Scientist: The target is a bacterial YdhG-like domain-containing protein: MRSILQGHARDLVVVHDTPDNYYLDTRTAAPNGKPLFFGAARAGRAYTSFYLMPVYTNPELLDGISPELKKRMQGKSCFNFKTREPALLDELEALTGRCFEQWKSAGRIG

The starting antibody Fv, numbered sequentially along each chain, is: VH: QVQLQQSGPELVKPGASVKISCKASGYTSTNYYISWVKQRPGEGPEWIGRIHPSDGEISSTGKFKDKATLTADKSSNTAYIHLSSLTSEDSAVYFCARLAAEMLRLYWGQGTTLTVSS VL: DIQMTQSPASLSASVGEAVTITCRLSENTFLWLAWYQQKQGKSPQLLVYRTSLLEEGVPSRFSGSGSGTQFSLKINSLQPEDFGTYYCQHSTEDYWTFGGGTKLEIK

Computed backbone of the complex, before any changes:
């Protein structure tokens, strides 16, 4: 899951890069002059979690995702996985790409 | 500007129920969680739970599971907390708060004082 | 679950002094730590989010720092309006936790 985020790291700011936490902010600030949280991959005790903030603010980005990927969501911005599931990770990579492009076109990336 | 306007203070008797409202303005989006927080005098804030107004998704602590019911009306941008079987332990200020998760920032309501007295 | 220990519980200080308030977490978790100021009868007001970022309009005499399990709020050159109660708050993916508070009083 961190590799999905690493594919966008050149255009973002790596805030944390540890074995259990890969965390990206935007270069572009919110209206208050502070960076936005883009996404993170986090290894927890029970789950590996993937956070993707564009889907929190723009839930229409989730249109067309598989029911199987949607079942992995907890809350509005987090995907939890107990085991590696390559097909869902491929889908998550495509979703992350759409999320990045939506924020880029909205001027949120930098 | 985001504002959360809560209903006014409540004075009720033990055993009664009460419903506190939280109306959002300045933003009309239902895409943000609304949380509820209890604060007794001299104590720190205590998180009750959250609701997502778009679909009614709820998460709450086990402590409040049988005490508090969270609802929302997305047509009026209003969230509600219903408190039942009231005792003096329920006397507190109740706050609603909205999370802008992409900024990790909260917007707080002004609080609603609940007094449970015989 | 994550336990938060905020210290001190109360603190007396004079205008012009510097103070530090600490918050310790029982585990090293995903970092969404915030600091709030609360005046009597008012809602909490955000001072610092994401450990060290100042909220808009917050004076630069406030600063947040920390990593892992230990975090601090420092107030340099206290002003009369700084007296009140301070709380740390931590968010996880599922829930919020608040520190027990620090009452800051004029000496």
């Amino acid at each position: 899951m961190r590799s999905i985020l690493q594919g966008h790291a050149r255009d973002l700011v790596v805030v944390h890069d540890t074995p259990d936490n890969y965390y990206l902010d935007t270069r572009t600030a919110a209206p208050n002059g502070k960076p936005l949280f883009f996404g993170a991959a986090r290894a927890g005790r029970a789950y590996t979690s993937f956070y993707l903030m564009p889907v929190y603010t723009n839930p229409e980005l989730l249109d067309g995702i598989s029911p199987e990927l949607k079942k992995r969501m907890q809350g509005k911005s987090c995907f939890n996985f107990k085991t590696r599931e390559p097909a869902l990770l491929d889908e998550l990579e495509a979703l992350t790409g759409r999320c990045f492009e939506q924020w880029k076109s909205a001027g949120r990336i930098g | 500007q985001v504002q959360l306007q809560q209903s006014g203070p409540e004075l009720v008797k033990p055993g009664a129920s009460v419903k506190i409202s939280c109306k959002a303005s300045g933003y009309t989006s239902t895409n943000y969680y609304i949380s509820w927080v209890k604060q007794r005098p001299g104590e720190g804030p205590e998180w009750i739970g959250r609701i997502h107004p778009s679909d009614g998704e709820i998460s709450s602590t086990g402590k409040f599971k049988d005490k508090a019911t969270l609802t929302a009306d997305k047509s009026s941008n209003t969230a509600y907390i219903h408190l039942s079987s009231l005792t003096s332990e329920d006397s507190a200020v109740y706050f609603c708060a909205r999370l802008a998760a992409e900024m990790l920032r909260l917007y707080w309501g002004q609080g609603t004082t609940l007094t449970v007295s015989s | 679950d994550i336990q938060m220990t905020q210290s001190p519980a109360s603190l007396s200080a004079s205008v012009g002094e510097a103070v530090t308030i600490t918050c310790r977490l029982s585990e090293n978790t995903f970092l969404w730590l915030a600091w709030y100021q609360q005046k009597q009868g008012k809602s909490p007001q955000l001072l610092v989010y994401r450990t060290s970022l100042l909220e808009e309009g917050v004076p630069s005499r406030f600063s947040g720092s920390g990593s892992g399990t230990q975090f601090s709020l420092k107030i340099n050159s206290l002003q009369p309006e700084d007296f009140g109660t301070y709380y740390c708050q931590h968010s996880t993916e599922d829930y919020w936790t608040f520190g027990g508070g620090t009452k800051l009083e004029i000496k």

Colleague: All structures and binding outcomes here are computed predictions, not measurements.

Scientist: True or false: mutating VH histidine 52 to arginine changes binding very little.

Colleague: False; predicted binding deteriorates sharply. His52, in CDR-H2, rests against target Lys76, whereas the arginine design has no reliable pose. A positive charge beside that lysine is plausibly unwelcome.

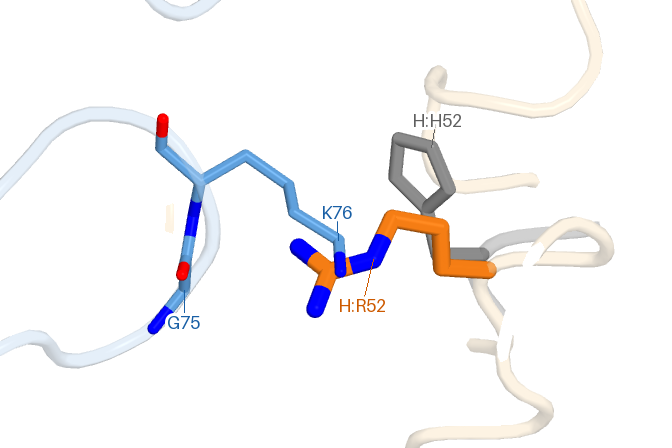
VH histidine 52 to arginine, overlaid on the parent pose near target Gly75 and Lys76, with the old side chain gray, the new orange and target residues blue. Throughout, dashed lines are the polar contacts of just the one model drawn; a bond that most other predictions lack is treated as absent in the text.

Scientist: What's the likely effect of VH asparagine 31 to glycine with VH arginine 50 to glutamate?

Colleague: Likely a loss in binding. Asn31 lies against target Pro59, and Arg50 grazes target Gly75. Together the mutations remove a side chain and reverse a charge, but the new pose is too uncertain to blame either.

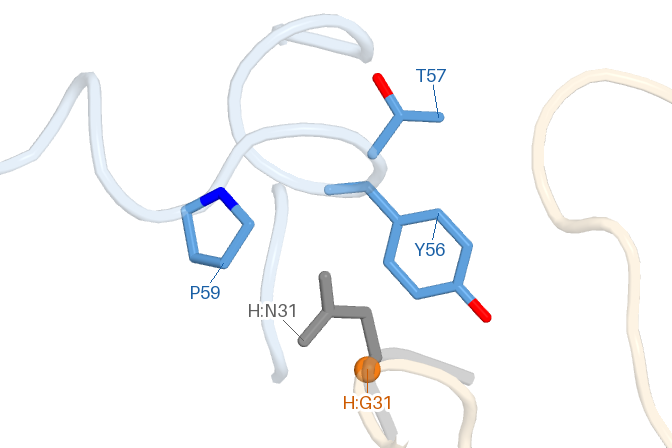
VH asparagine 31 to glycine, overlaid on the parent pose near target Tyr56, Thr57 and Pro59.

Scientist: Does a design with VH tyrosine 33 to glutamate, VH aspartate 55 to glutamate, VL glutamate 27 to aspartate and VL aspartate 94 to leucine retain less affinity than the parent sequence?

Colleague: No, predicted affinity is about the same. VH Glu33 largely gives up the tyrosine's packing and hydrogen bonds with target Tyr56 and Lys76, while VH Glu55 preserves the salt bridge to Lys76. VL Asp27 gains a hydrogen bond to the target's Arg45 backbone, and VL Leu94 trades one with target Gln74 for packing. Gains and losses may cancel.

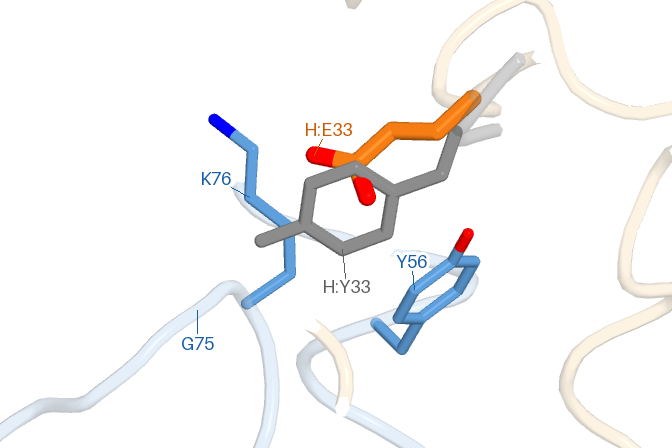
VH tyrosine 33 to glutamate, with target Tyr56, Gly75 and Lys76.

Scientist: True or false: VH tyrosine 32 to threonine with VL leucine 54 to glycine changes binding very little.

Colleague: True, as modeled. The smaller VH Thr32 still meets target Tyr56, and VL position 54 only brushes target Lys34 either way.

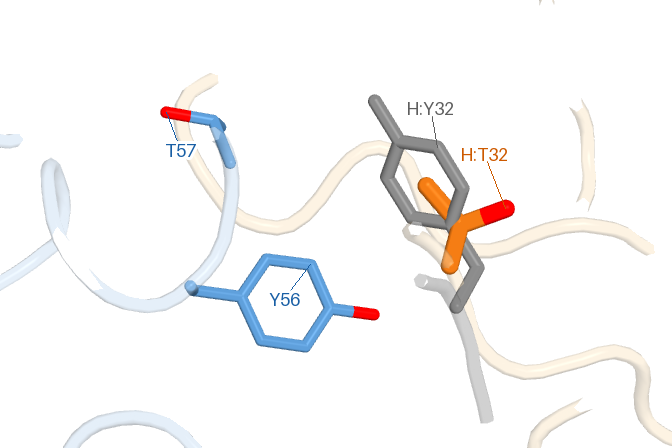
VH tyrosine 32 to threonine, with target Tyr56 and Thr57.

Scientist: What's the likely effect of VH tyrosine 33 to aspartate?

Colleague: Likely no real change. Aspartate loses the ring's packing and its contacts with target Lys76, but keeps the backbone hydrogen bond to target Tyr56 and adds another bond to that residue. The ring appears dispensable.

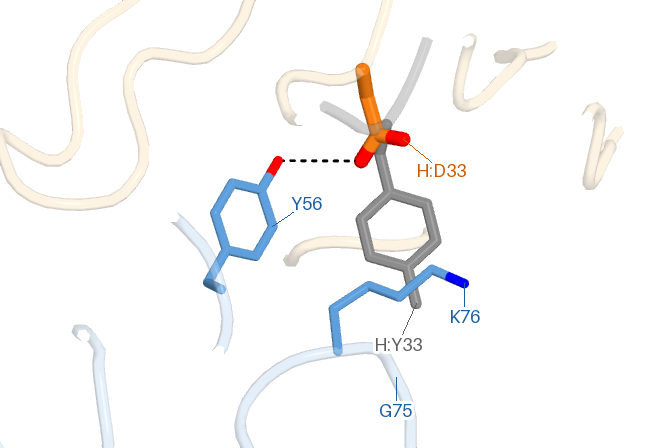
VH tyrosine 33 to aspartate, with target Tyr56, Gly75 and Lys76.

Scientist: Does combining VH glutamate 102 to aspartate and VH leucine 104 to valine leave less affinity?

Colleague: Yes, less is predicted. In CDR-H3, Glu102 pairs backbone to backbone with target Phe37 and leans on target Thr57, while Leu104 skims target Tyr23. Shortening both may unsettle the loop, though no dependable pose shows how.

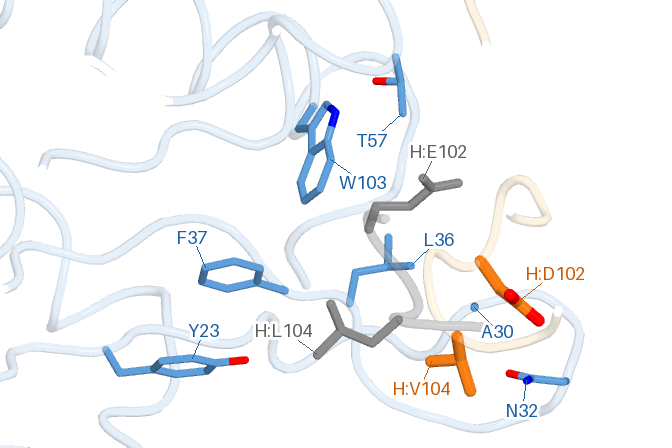
VH glutamate 102 to aspartate and leucine 104 to valine, overlaid on the parent pose near target Tyr23, Phe37 and Thr57.

Scientist: True or false: VL arginine 50 to tryptophan changes binding very little.

Colleague: False; predicted binding deteriorates greatly. Arg50, in CDR-L2, forms a salt bridge with target Asp25 and hydrogen bonds to target Tyr23 and the Pro35 backbone. The mutant's placement is uncertain, but a bulky, neutral ring probably cannot replace that network.

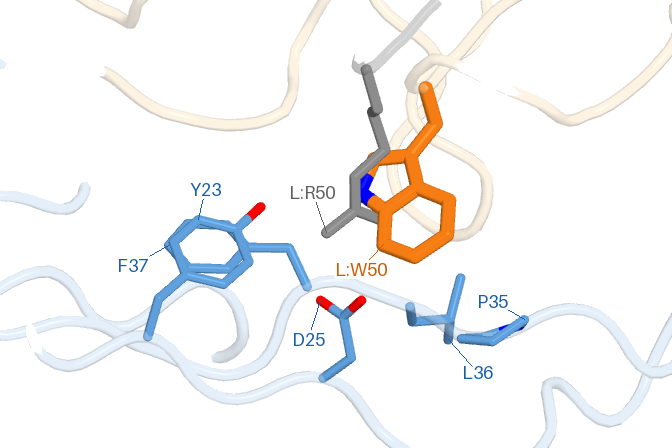
VL arginine 50 to tryptophan, with target Tyr23, Asp25 and Pro35.

Scientist: What's the likely effect of VH alanine 100 to valine?

Colleague: Likely a gain in binding, so this becomes the parent sequence. Neither residue touches the target consistently. However, VH Glu102 and Leu104 gain packing on target Trp103 and Phe37, respectively, while VL Trp32 and Tyr49 lose some packing. The branched valine may help shape CDR-H3.

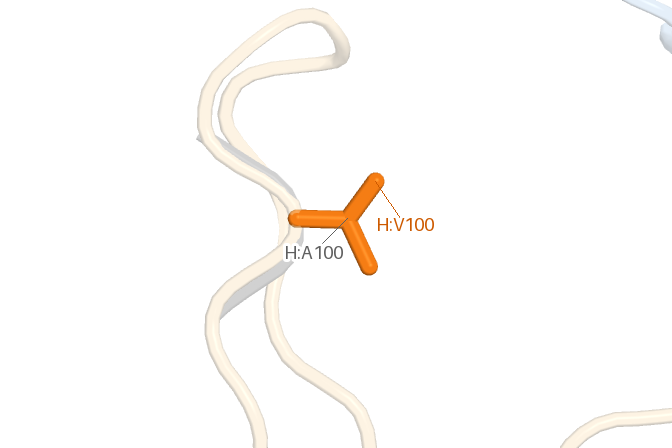
VH alanine 100 to valine, with no target residue close enough to draw.

Scientist: Does the VH leucine 99 to histidine design retain less affinity?

Colleague: Yes, far less is predicted, and no pose is trustworthy. Leu99 hydrogen bonds to target Tyr56 through its backbone, which histidine could also do. Perhaps the polar ring fits poorly at the base of CDR-H3.

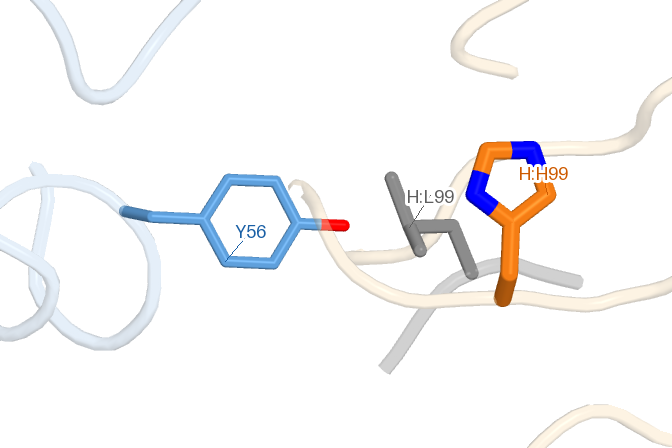
VH leucine 99 to histidine, with target Tyr56.

Scientist: True or false: VH asparagine 31 to tyrosine, VH histidine 52 to tyrosine, VL threonine 29 to serine and VL phenylalanine 30 to tyrosine together change binding very little.

Colleague: True, by prediction. VL Tyr30 extends its packing from target Asn21 to Tyr23 and Arg42, which VL position 29 still only grazes. VH Tyr31 and Tyr52 keep the contacts with target Pro59 and Lys76. Tyr31 gains a backbone hydrogen bond to target Tyr56, but VH Tyr33 and Leu99 lose theirs, possibly offsetting the gains.

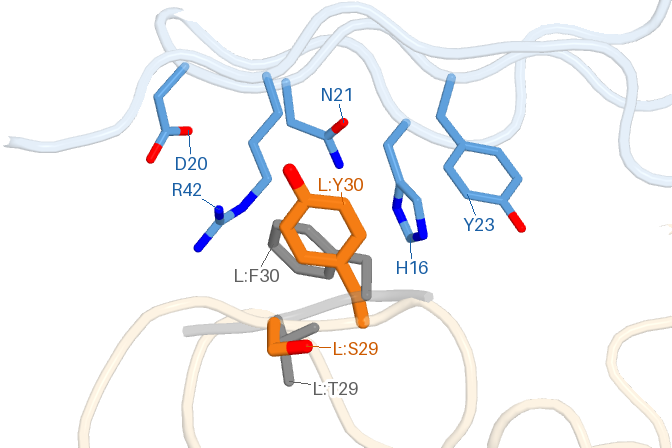
VL phenylalanine 30 to tyrosine and threonine 29 to serine, with target Asn21, Tyr23 and Arg42.

Scientist: What's the likely effect of VH asparagine 31 to tyrosine, VH histidine 52 to tryptophan, VL leucine 53 to phenylalanine and VL aspartate 94 to leucine?

Colleague: Likely a gain in binding, and all four enter the parent sequence. VH Trp52 covers target Tyr56 as well as Lys76, and VL Phe53 reaches target Pro35 as well as Lys34. VH Tyr31 and VL Leu94 keep packing on target Pro59 and Gln74, respectively, but each gives up a hydrogen bond. Broader nonpolar contact may explain the gain, though no single mutation can be credited.

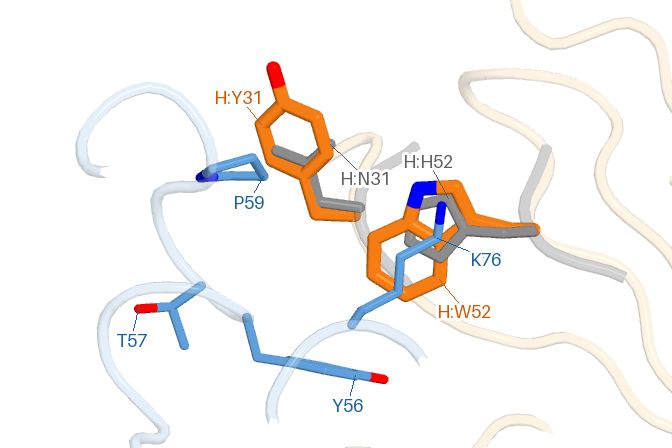
VH asparagine 31 to tyrosine and histidine 52 to tryptophan, with target Tyr56, Pro59 and Lys76.

Scientist: Does VH leucine 104 to valine, on its own, leave less affinity?

Colleague: No, expected affinity is about the same. Valine sits against target Phe37 as leucine does. That points to VH Asp102 as the trouble in the earlier pair, although the parent sequence has since changed.

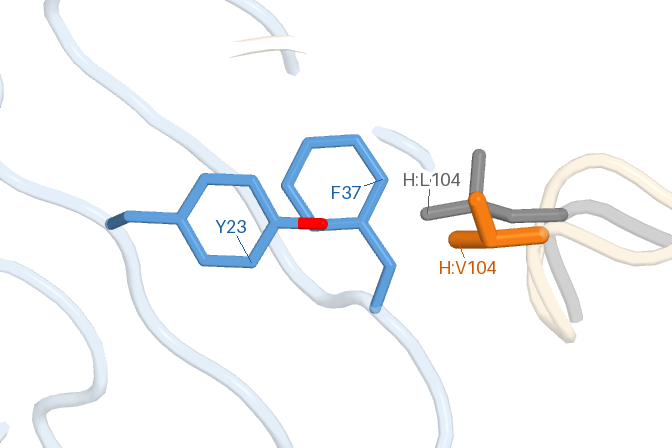
VH leucine 104 to valine, with target Tyr23 and Phe37.

Scientist: True or false: VH leucine 99 to proline, VH glutamate 102 to aspartate, VH leucine 104 to glutamine and VL leucine 54 to glycine together change binding very little.

Colleague: False; predicted binding deteriorates. VH Pro99, which has no backbone NH, loses the hydrogen bond to target Tyr56. VH Asp102 loses the backbone pairing with target Phe37 and the packing on target Leu36, Thr57 and Trp103. Polar VH Gln104 merely grazes Phe37, and VL position 54 remains peripheral. The CDR-H3 losses probably account for the decline.

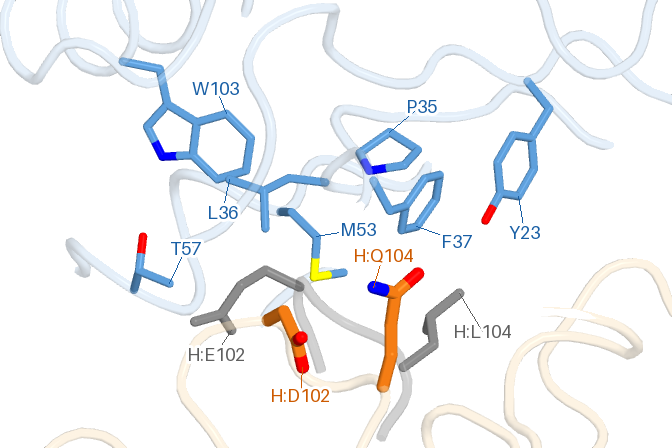
VH glutamate 102 to aspartate and leucine 104 to glutamine, with target Leu36, Phe37, Thr57 and Trp103.

Scientist: What's the likely effect of VL tryptophan 96 to methionine?

Colleague: Likely a gain in binding, and it joins the parent sequence. Neither side chain at this CDR-L3 position has a lasting contact with the target, so the contacts don't explain the result.

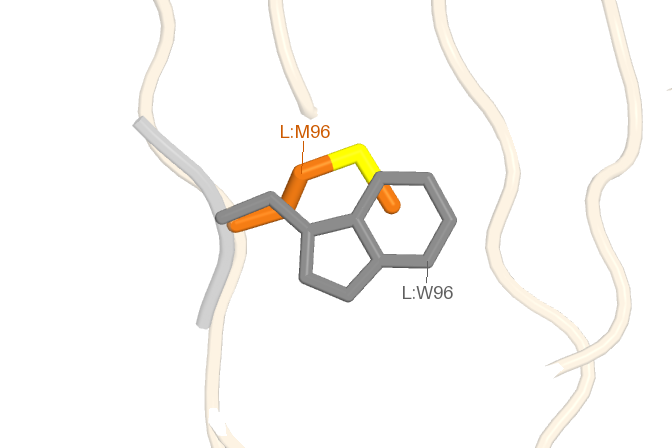
VL tryptophan 96 to methionine, with no target residue close enough to draw.

Scientist: Does a design with VH leucine 106 to tyrosine and VL leucine 31 to isoleucine retain less affinity?

Colleague: No, it is predicted to hold more, and both carry forward. VL Leu31 only skims target Tyr51, whereas Ile31 nestles against target Tyr23. VH position 106 makes no persistent target contact either way. The new packing may help, but the two effects can't be separated.

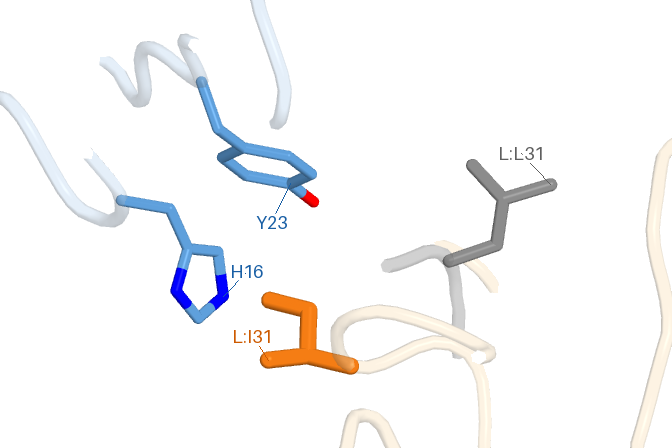
VL leucine 31 to isoleucine, with the parent overlaid on the new pose near target His16 and Tyr23.

Scientist: True or false: VL phenylalanine 30 to leucine changes binding very little.

Colleague: True, as computed, so phenylalanine stays. Leucine keeps the packing on target Tyr23 and Arg42 and exchanges target Asn21 for Tyr51. An aromatic ring seems unnecessary here.

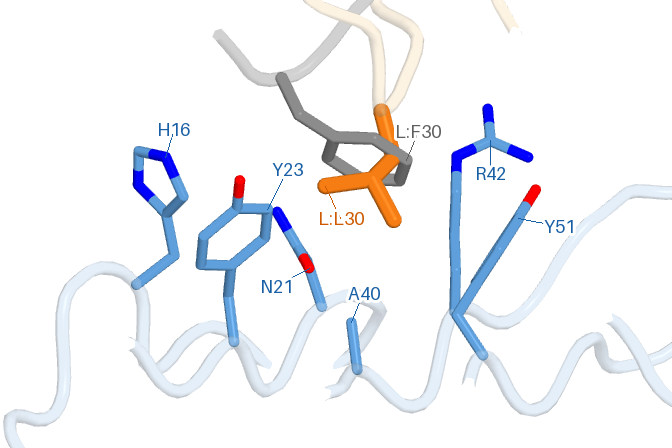
VL phenylalanine 30 to leucine, with target Asn21, Tyr23, Arg42 and Tyr51.

Scientist: Which design is best overall?

Colleague: The one combining VH Tyr31, Trp52, Val100 and Tyr106 with VL Ile31, Phe53, Leu94 and Met96. Its modeled interface is confident, and it is predicted to bind far better than the start: VH: QVQLQQSGPELVKPGASVKISCKASGYTSTYYYISWVKQRPGEGPEWIGRIWPSDGEISSTGKFKDKATLTADKSSNTAYIHLSSLTSEDSAVYFCARLVAEMLRYYWGQGTTLTVSS VL: DIQMTQSPASLSASVGEAVTITCRLSENTFIWLAWYQQKQGKSPQLLVYRTSFLEEGVPSRFSGSGSGTQFSLKINSLQPEDFGTYYCQHSTELYMTFGGGTKLEIK

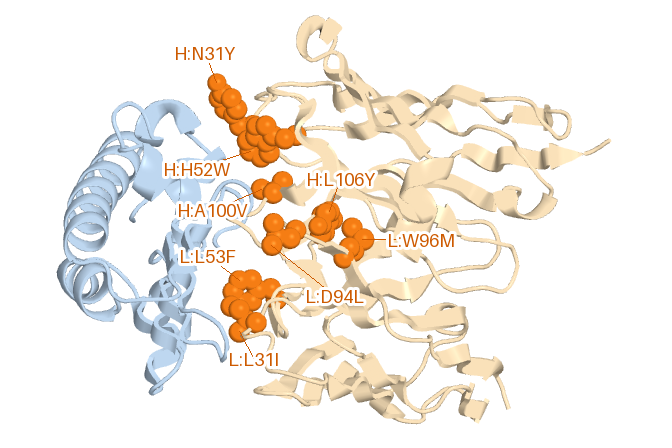
The whole final complex, with the target pale blue, the binder pale orange and side chains that differ from the start as orange spheres.

Scientist: What does this target want from a binder?

Colleague: Around target Lys76, the predictions favor acidic residues at VH 55 and 57 and an aromatic at VH 52, with tryptophan also reaching target Tyr56. They favor VL Arg50 against target Asp25, Tyr23 and Pro35, with nonpolar side chains at VL 30, 31 and 53 covering nearby surface. In CDR-H3, they favor Leu99, Val100, the reach of Glu102, and leucine or valine at 104 against target Phe37. VL Met96 is favored without direct contact, while VH 32 and 33 tolerate smaller residues.

They disfavor arginine at VH 52, tryptophan at VL 50 and histidine at VH 99. Aspartate at VH 102, proline at VH 99 and glutamine at VH 104 are also suspect, though they appear only in combinations.